User: An arginine on a loop of the target, beside a helix bearing several lysines, marks this site. The target is an ArsC/Spx/MgsR family protein from Lactococcus petauri, and the binder is a nanobody.

Target sequence: MIKIYYRRQCHSSKQAIQWLKKHEIPFELITINKLPKEELLRLLPLTDRGFNTFLRRPGKDGGDIQFLTTKLMGLKYNDAVEFLHKTPQLLKTPLIVEEDKFFIGYNNEEIRQFIPSVQRQRKLW

Starting nanobody: QVQLQESGGGLVQAGGSLRLSCAVSGIIFSDADMYWYRQAPGKQRELVAIIFDDGTDAYADSAKGRFTISRDNTKNTVYLQMDNLKPEDTAVYYCNAEYRGGDYWGQGTQVTVSS

Modelled complex:
């Protein structure tokens, strides 16, 4: 089952939800502030960029994000995971997860990895 | 100026149905993304359903297969049809609009499901 962790007022989250519905792909819809700590612990080792894979970039009015990211990067691993779990505004959305396969954001190429295997085999041709 | 008014709540027996309505004024409704949330006593407010401006709908797991969100842009109204109600569905149900970066909430309507 695909899980999509989304945020309100996030265009990429809206695009991903619309894409999954268009392709009739079943998914569980979860707000980003309900991302379990255990999910973070499971996903972090799957990327070579660590916490940076999951972090929002500061926008033009993102001073709080930059401040909180600086605090996070000063913490030891276990404390950083706890801080990030308790500070979901730092998390980039959407986070789309199926077992050990995941993607963050909305990208037409990358989101296609969630098309069922039978359809992907046909697509490759 | 922006107003969201929920209606249709009430007391219903388990297995029954209710239809919630939310009338919206003060925005261009067809450009808004509409949401239903609920909050049971002592619990956090939780998403029930989304309907985007283009009509795309999505549901929280607790609502799938039982609840249907819809919109009528000619009446500036979003609906939540709730079927096969369970005592766990007892909550205050809130209508919410996302519109041009703004976030607008109704006052809520009580839904009580008796066993």
């Amino acid at each position: 089952m695909i899980k999509i962790y989304y945020r309100r007022q996030c265009h990429s989250s809206k695009q991903a939800i619309q894409w999954l519905k268009k392709h009739e792909i079943p998914f569980e819809l979860i707000t980003i502030n309900k991302l379990p700590k255990e999910e973070l612990l499971r996903l972090l080792p799957l990327t070579d960029r660590g916490f940076n894979t999951f972090l929002r970039r500061p926008g033009k009015d993102g001073g709080d994000i930059q401040f909180l990211t600086t605090k996070l990067m000063g913490l030891k691993y276990n404390d950083a995971v706890e801080f990030l779990h308790k500070t979901p505004q730092l998390l980039k959305t959407p986070l789309i997860v199926e077992e050990d396969k995941f993607f963050i954001g909305y990208n037409n190429e990358e989101i296609r990895q969630f098309i069922p295997s039978v359809q992907r085999q046909r697509k490759l041709w | 100026q922006v107003q969201l008014q929920e209606s249709g709540g009430g007391l219903v027996q388990a297995g029954g149905s209710l239809r919630l309505s939310c009338a919206v004024s003060g925005i261009i409704f067809s450009d808004a993304d509409m949401y239903w949330y609920r909050q049971a006593p002592g619990k956090q407010r939780e998403l029930v359903a989304i309907i985007f401006d283009d009509g795309t709908d999505a549901y929280a797991d607790s609502a799938k297969g039982r609840f249907t969100i819809s919109r009528d842009n000619t009446k500036n109204t979003v609906y939540l049809q709730m079927d096969n109600l369970k005592p766990e569905d007892t909550a205050v149900y809130y209508c919410n609009a996302e519109y041009r970066g703004g976030d607008y909430w109704g006052q809520g309507t009580q839904v009580t499901v008796s066993s």

How do they meet?

Model: The structures and binding effects here all come from computation rather than measurement. Numbering runs sequentially along each chain, not by an antibody scheme. The nanobody's CDR3 faces the target's loop residues Arg8 and Gln9. CDR2 lies along the target helix carrying Lys14, Ile17, Gln18 and Lys21, while framework and CDR2 side chains cover the target's strand residues Tyr6 and Leu29. Each mutant is built on the incumbent, the best design so far, and compared with it.

User: What happens with histidine in place of the nanobody's Asp54 and asparagine in place of Asp103?

Model: Predicted binding is greatly reduced, and no reliable pose emerges. In the incumbent, Asp54 in CDR2 hydrogen-bonds to the target's Gln18, and Asp103 in CDR3 forms a salt bridge with its Arg8. Both mutations remove negative charge opposite a positive surface, but their effects cannot be separated here.

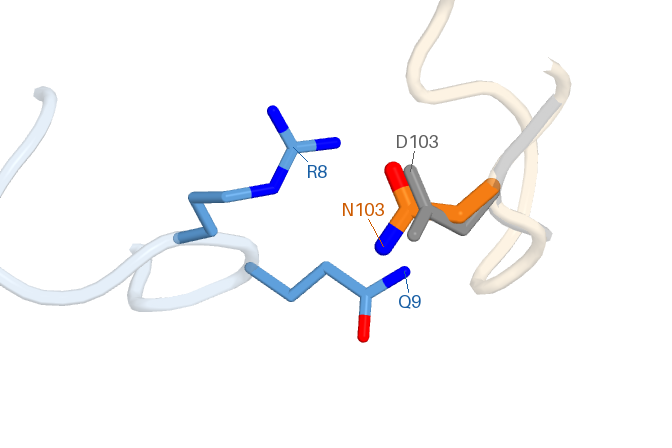
Asparagine in place of Asp103, overlaid on the incumbent's pose near target Arg8 and Gln9, with the old side chain gray, the new one orange and target residues blue. Here and below, any dashes link polar atoms that lie close in one sampled model; the text follows the consensus of the predictions, so the two can differ.

User: And tyrosine in place of Asp54?

Model: This mutant is a far poorer predicted binder, with no dependable placement on the target. A large aromatic ring may not fit where the short aspartate reaches the target's Gln18.

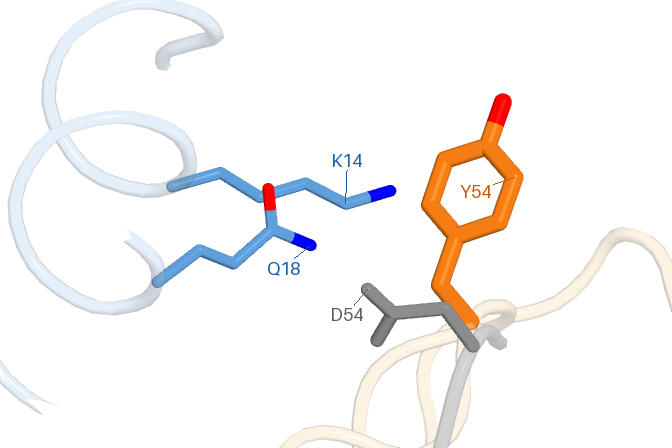
Tyrosine in place of Asp54, with target Lys14 and Gln18.

User: What about valine in place of Ile50, in CDR2?

Model: Predicted binding is reduced. Isoleucine rests against the target's Tyr6 and Leu29, whereas valine, a carbon smaller, only grazes Leu29. The hydrophobic patch is probably left underfilled.

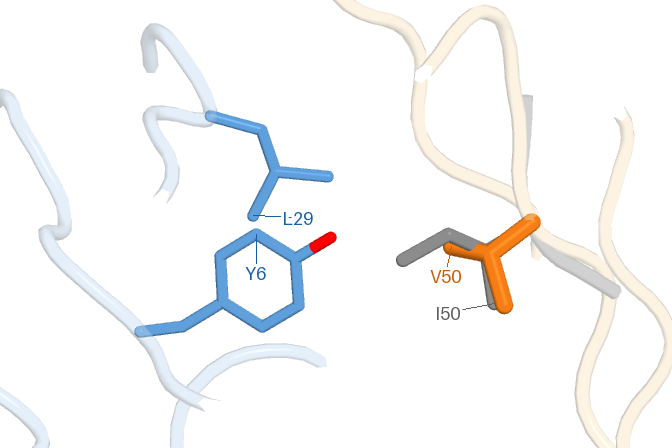
Valine in place of Ile50, with target Tyr6 and Leu29.

User: How does glutamine in place of Asp33, in CDR1, fare?

Model: It makes a much poorer predicted binder. Asp33 lies against the target's Lys14 and forms a salt bridge with it. Neutral glutamine cannot form that bridge, and the nanobody adopts a different pose, with Gln33 against the target's Leu29. The aspartate may help fix the binder's orientation.

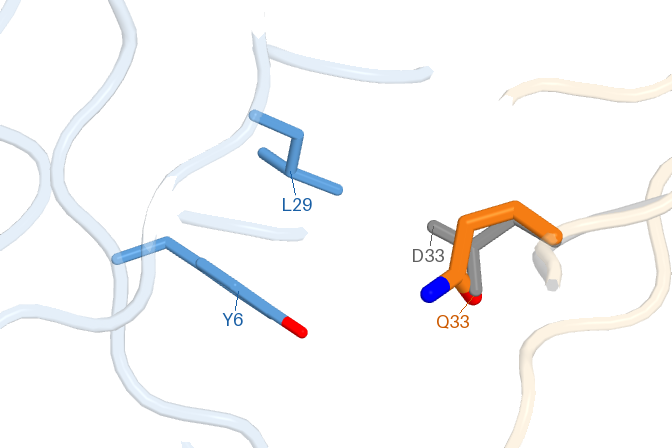
Glutamine in place of Asp33, with target Tyr6 and Leu29 and the incumbent overlaid on the mutant's pose.

User: What does histidine in place of Asp54 do alone?

Model: Predicted binding is reduced. His54 keeps the hydrogen bond to the target's Gln18 and also packs against it, while the nanobody's Tyr35 settles against the target's Arg8, so the contacts don't explain the decline. The earlier double mutant falls much further, suggesting that its Asp103 mutation adds to the damage.

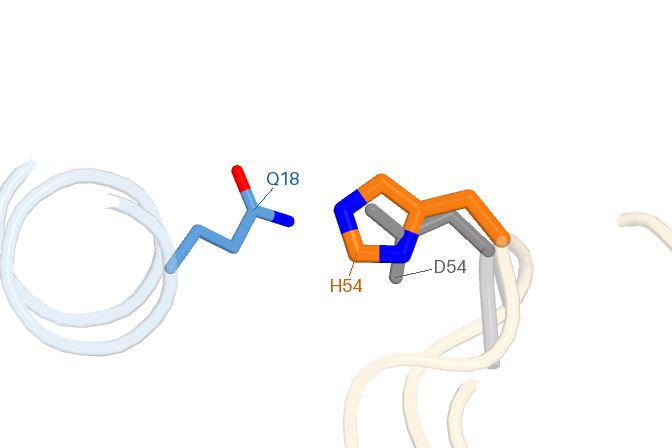
Histidine in place of Asp54, with target Gln18.

User: And glutamate in place of Thr56, in CDR2?

Model: Predicted binding is sharply reduced, leaving no trustworthy pose. Thr56 nestles against the target's Gln18 and Lys21. An acid might seem to suit that lysine, but the spot apparently needs compact packing, which a long, charged side chain supplies badly.

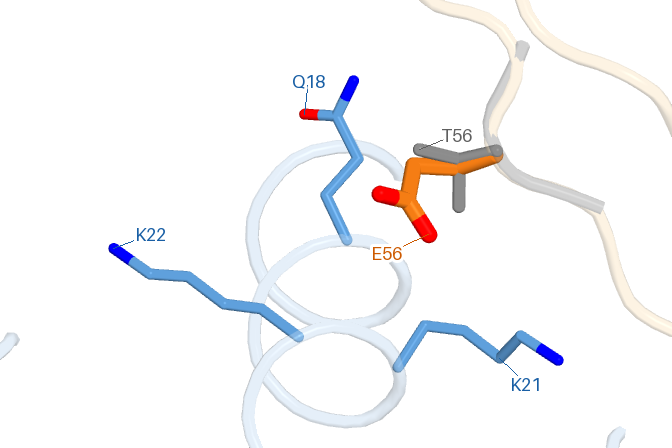
Glutamate in place of Thr56, overlaid on the incumbent's pose near target Gln18, Lys21 and Lys22.

User: What comes of glutamate in place of Asp33?

Model: The result is a far poorer predicted binder whose position is uncertain. Glutamate keeps the charge that pairs with the target's Lys14 but carries it one carbon farther out. Since glutamine is also longer than aspartate, reach seems to matter here, and charge alone is not enough.

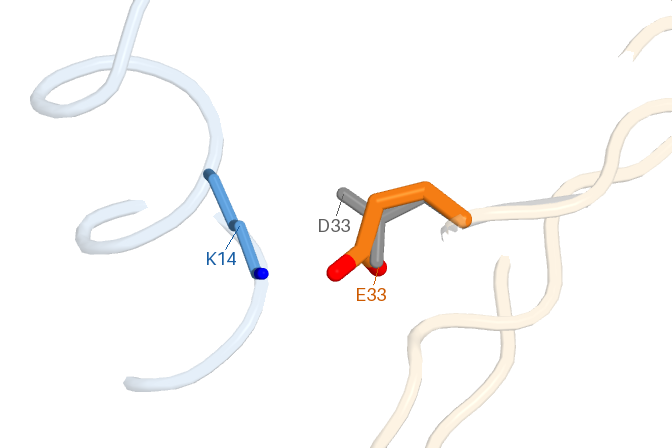
Glutamate in place of Asp33, overlaid on the incumbent's pose near target Lys14.

User: How about lysine in place of Ile50 with glutamine in place of Gly102?

Model: Predicted binding is heavily reduced, and no convincing complex forms. Ile50 covers the target's Tyr6 and Leu29, while Gly102 in CDR3 merely brushes its Gln9. Burying a charge on the hydrophobic patch is the likelier problem, though neither mutation is isolated.

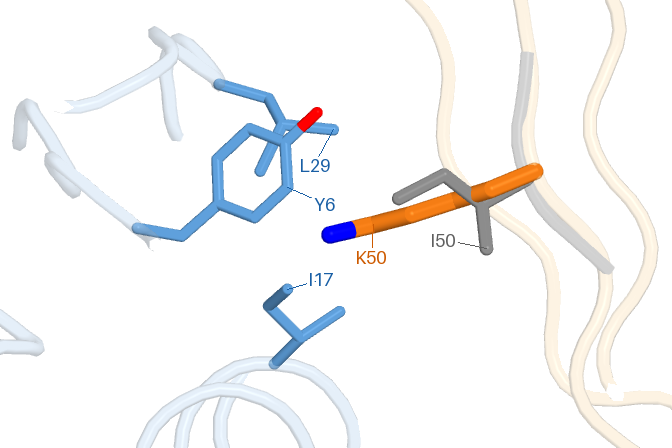
Lysine in place of Ile50, overlaid on the incumbent's pose near target Tyr6, Ile17 and Leu29.

User: What about phenylalanine in place of Tyr35 with aspartate in place of Glu98?

Model: This mutant is a better predicted binder and becomes the incumbent. In CDR1, Tyr35 only skims the target's Arg8, and Phe35 makes no consistent contact. In CDR3, Glu98 hydrogen-bonds to the backbone of the target's Gln9; the shorter Asp98 bonds to that residue's side chain and still packs against it. Shortening the acid or shedding the hydroxyl could ease the fit by this loop, but neither can take sole credit.

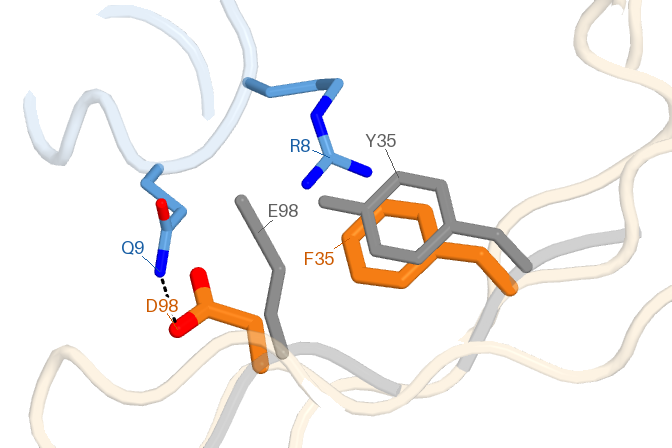
Aspartate in place of Glu98 and phenylalanine in place of Tyr35, with target Arg8 and Gln9.

User: And threonine in place of Asp54?

Model: Predicted binding is essentially unchanged, so the incumbent keeps its aspartate. Threonine preserves the hydrogen bond to the target's Gln18 without a charge. Set beside histidine and tyrosine, it suggests that being small and polar matters more here than being acidic.

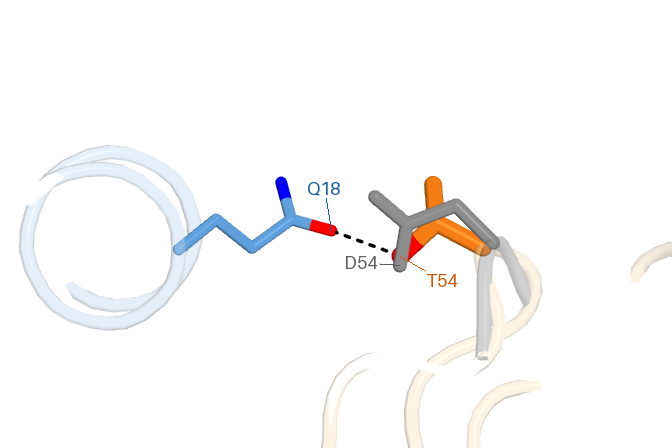
Threonine in place of Asp54, with target Gln18.

User: What does tyrosine in place of Phe52, in CDR2, do?

Model: It yields a much poorer predicted binder, with no credible pose. Phe52 lies on the target helix against Lys14, Ile17 and Gln18. Tyrosine adds only a hydroxyl, so the fit is probably too tight or too nonpolar to accept it.

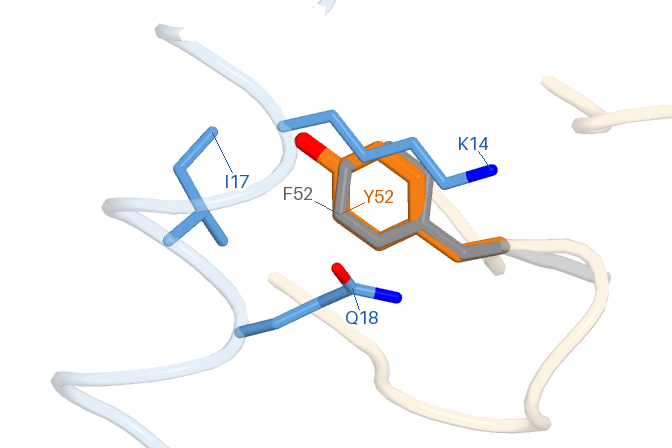
Tyrosine in place of Phe52, overlaid on the incumbent's pose near target Lys14, Ile17 and Gln18.

User: How does valine in place of Ile50 fare in the present incumbent?

Model: Predicted binding is again reduced. Ile50 here packs against the target's Leu29, which valine hardly reaches. The nanobody's Phe35 gains contact with the target's Arg8, and its Glu46 a salt bridge with the target's Lys34, but these apparently don't make up for the looser hydrophobic packing.

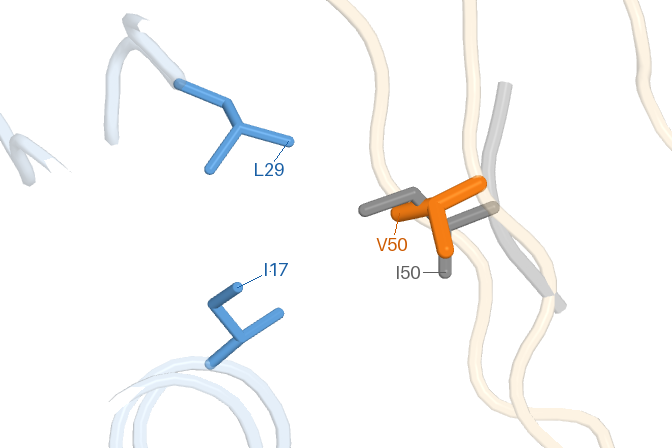
Valine in place of Ile50, with target Ile17 and Leu29.

User: And threonine in place of Asn96, in CDR3?

Model: Predicted binding is improved, and this mutant takes over as the incumbent. Both residues hydrogen-bond to the target's Arg8, but threonine, with its methyl group, also packs against it. The nanobody's Phe35 now rests on Arg8, its Ala97 backbone bonds to Arg8, and its Ile50 regains the target's Tyr6. Hydrogen bonds are lost from the nanobody's Tyr37 to Arg8 and from its Asp98 and Gly101 to the target's Gln9. Enclosing the arginine more snugly seems worth that trade.

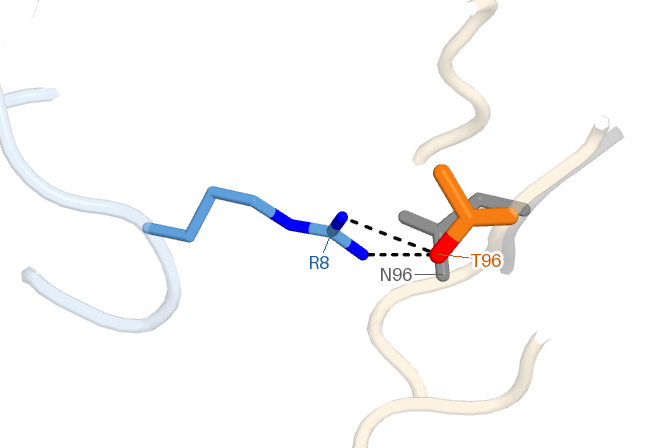
Threonine in place of Asn96, with target Arg8.

User: What about asparagine in place of Thr96 with lysine in place of Gly102?

Model: The pair gives a poorer predicted binder. Asn96 keeps the hydrogen bond to the target's Arg8 but loses the packing, and Lys102 scarcely meets the target's Gln9, which the glycine backbone bonds to. The nanobody's Tyr37, Gly101 and Asp103 recover polar contacts with that loop, while Ala97 and Asp98 loosen on Arg8 and Ile50 leaves the target's Tyr6. Undoing the threonine could account for the decline, so lysine's own effect is unclear.

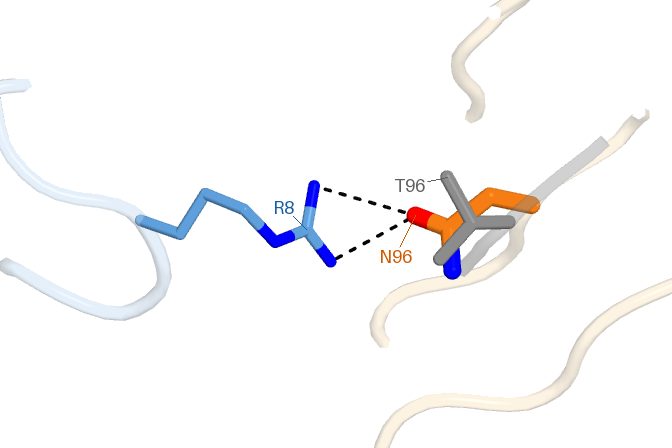
Asparagine in place of Thr96, with target Arg8.

User: And alanine in place of Phe52 with serine in place of Asp57?

Model: Predicted binding is drastically reduced, and the nanobody finds no clear position. Alanine removes the ring lying on the target's Lys14, Ile17 and Gln18. Asp57, also in CDR2, holds the target's Lys21 through a backbone hydrogen bond and a salt bridge, and serine cannot supply the charge. Either loss might be responsible.

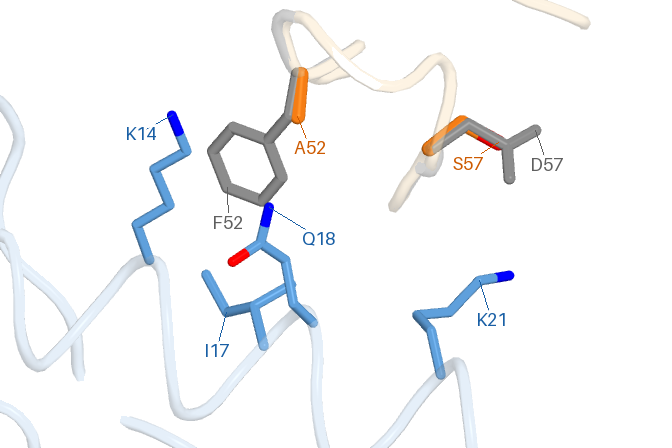
Alanine in place of Phe52 and serine in place of Asp57, overlaid on the incumbent's pose near target Lys14, Ile17, Gln18 and Lys21.

User: What happens with methionine in place of Phe35 and glutamate in place of Asp98?

Model: This mutant is a poorer predicted binder. Met35 packs on the target's Arg8 as phenylalanine does, and Glu98 keeps the contacts Asp98 now has, including a salt bridge to Arg8 and a hydrogen bond to the target's Gln9 backbone. The nanobody's Ala97 and Gly102 lose their backbone bonds to this loop as Gly101 and Asp103 gain polar contacts. The more flexible side chains may seat CDR3 less well, but the contacts give no clear explanation.

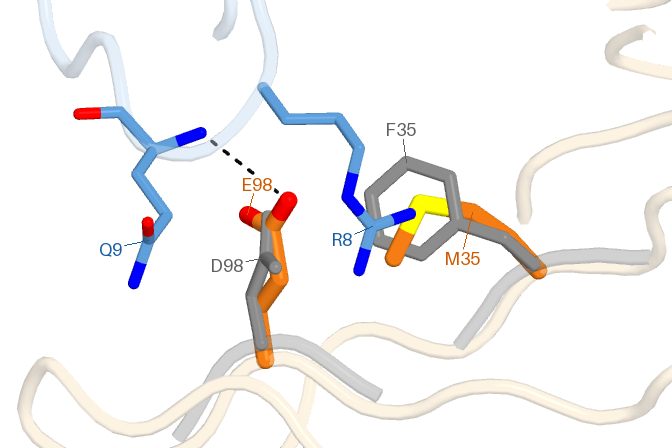
Glutamate in place of Asp98 and methionine in place of Phe35, with target Arg8 and Gln9.

User: How about tryptophan in place of both Asp57 and Thr96?

Model: Predicted binding is severely reduced, with no pose that can be trusted. Asp57 pairs with the target's Lys21, and Thr96 fits against its Arg8. Bulky rings could crowd either spot and disrupt those polar contacts, so the blame cannot be assigned.

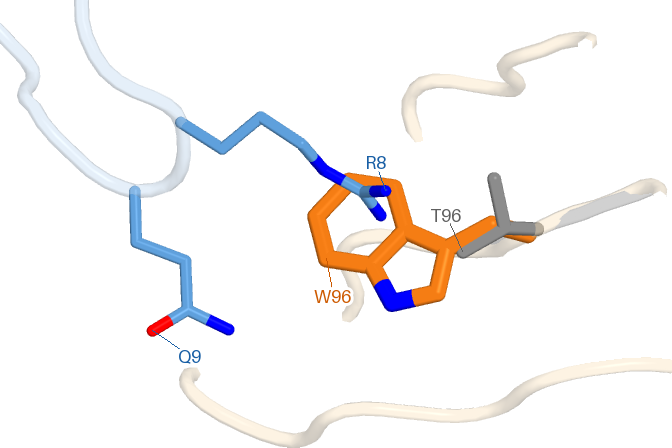
Tryptophan in place of Thr96, overlaid on the incumbent's pose near target Arg8 and Gln9.

User: And tryptophan in place of Phe52?

Model: It is a far poorer predicted binder, without a well-defined pose. As with tyrosine, the space against the target's Lys14, Ile17 and Gln18 seems unable to take anything larger than phenylalanine.

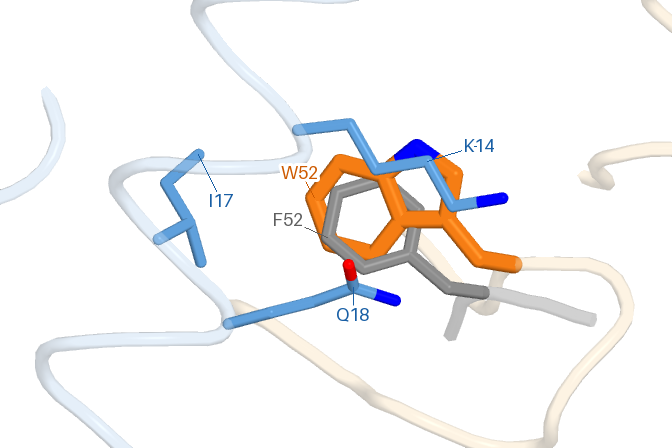
Tryptophan in place of Phe52, with target Lys14, Ile17 and Gln18.

User: What does valine in place of Thr56 do?

Model: Predicted binding stays about the same, and the incumbent stands. Valine resembles threonine in shape and packs against the same target residues, Gln18 and Lys21. Taken with the glutamate mutant, this suggests that compact shape counts and the hydroxyl is dispensable.

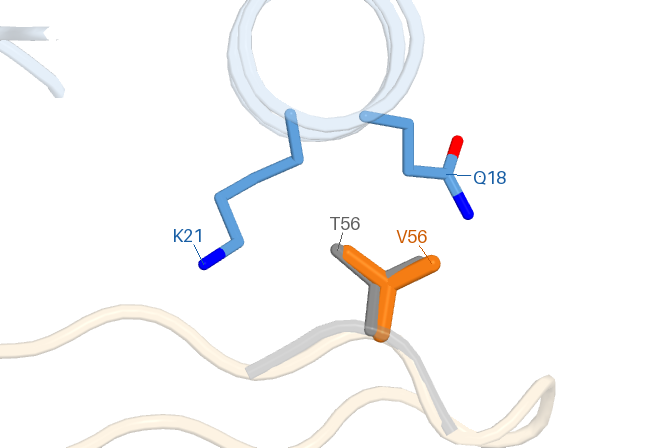
Valine in place of Thr56, with target Gln18 and Lys21.

User: Which design is best overall, and what does this target want?

Model: The best carries phenylalanine in place of Tyr35, threonine in place of Asn96 and aspartate in place of Glu98. It is a far better predicted binder than the start, with a confidently modelled interface.

Final nanobody: QVQLQESGGGLVQAGGSLRLSCAVSGIIFSDADMFWYRQAPGKQRELVAIIFDDGTDAYADSAKGRFTISRDNTKNTVYLQMDNLKPEDTAVYYCTADYRGGDYWGQGTQVTVSS

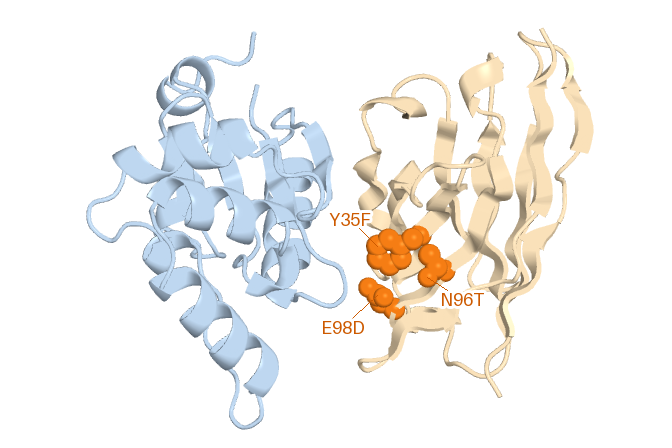
The whole final complex, with the target pale blue, the binder pale orange and the side chains that differ from the start as orange spheres.

The predictions favor surrounding the target's Arg8 with both packing and polar contacts: threonine at nanobody position 96, and phenylalanine at 35 together with aspartate at 98. Along the target helix, they favor Asp33 for Lys14, phenylalanine at 52 against Ile17, a small polar residue at 54 for Gln18, and threonine or valine at 56. Asp57 pairs with the target's Lys21, though it is never changed alone. The target's Tyr6 and Leu29 are best covered by isoleucine at 50, beside the nanobody's Leu47.

The predictions disfavor longer side chains at 33, larger rings at 52, aromatics at 54 and a smaller side chain at 50. Even on this positively charged surface, an added acid can hurt, as glutamate does at 56, so a charge is favored only where its side chain also fits.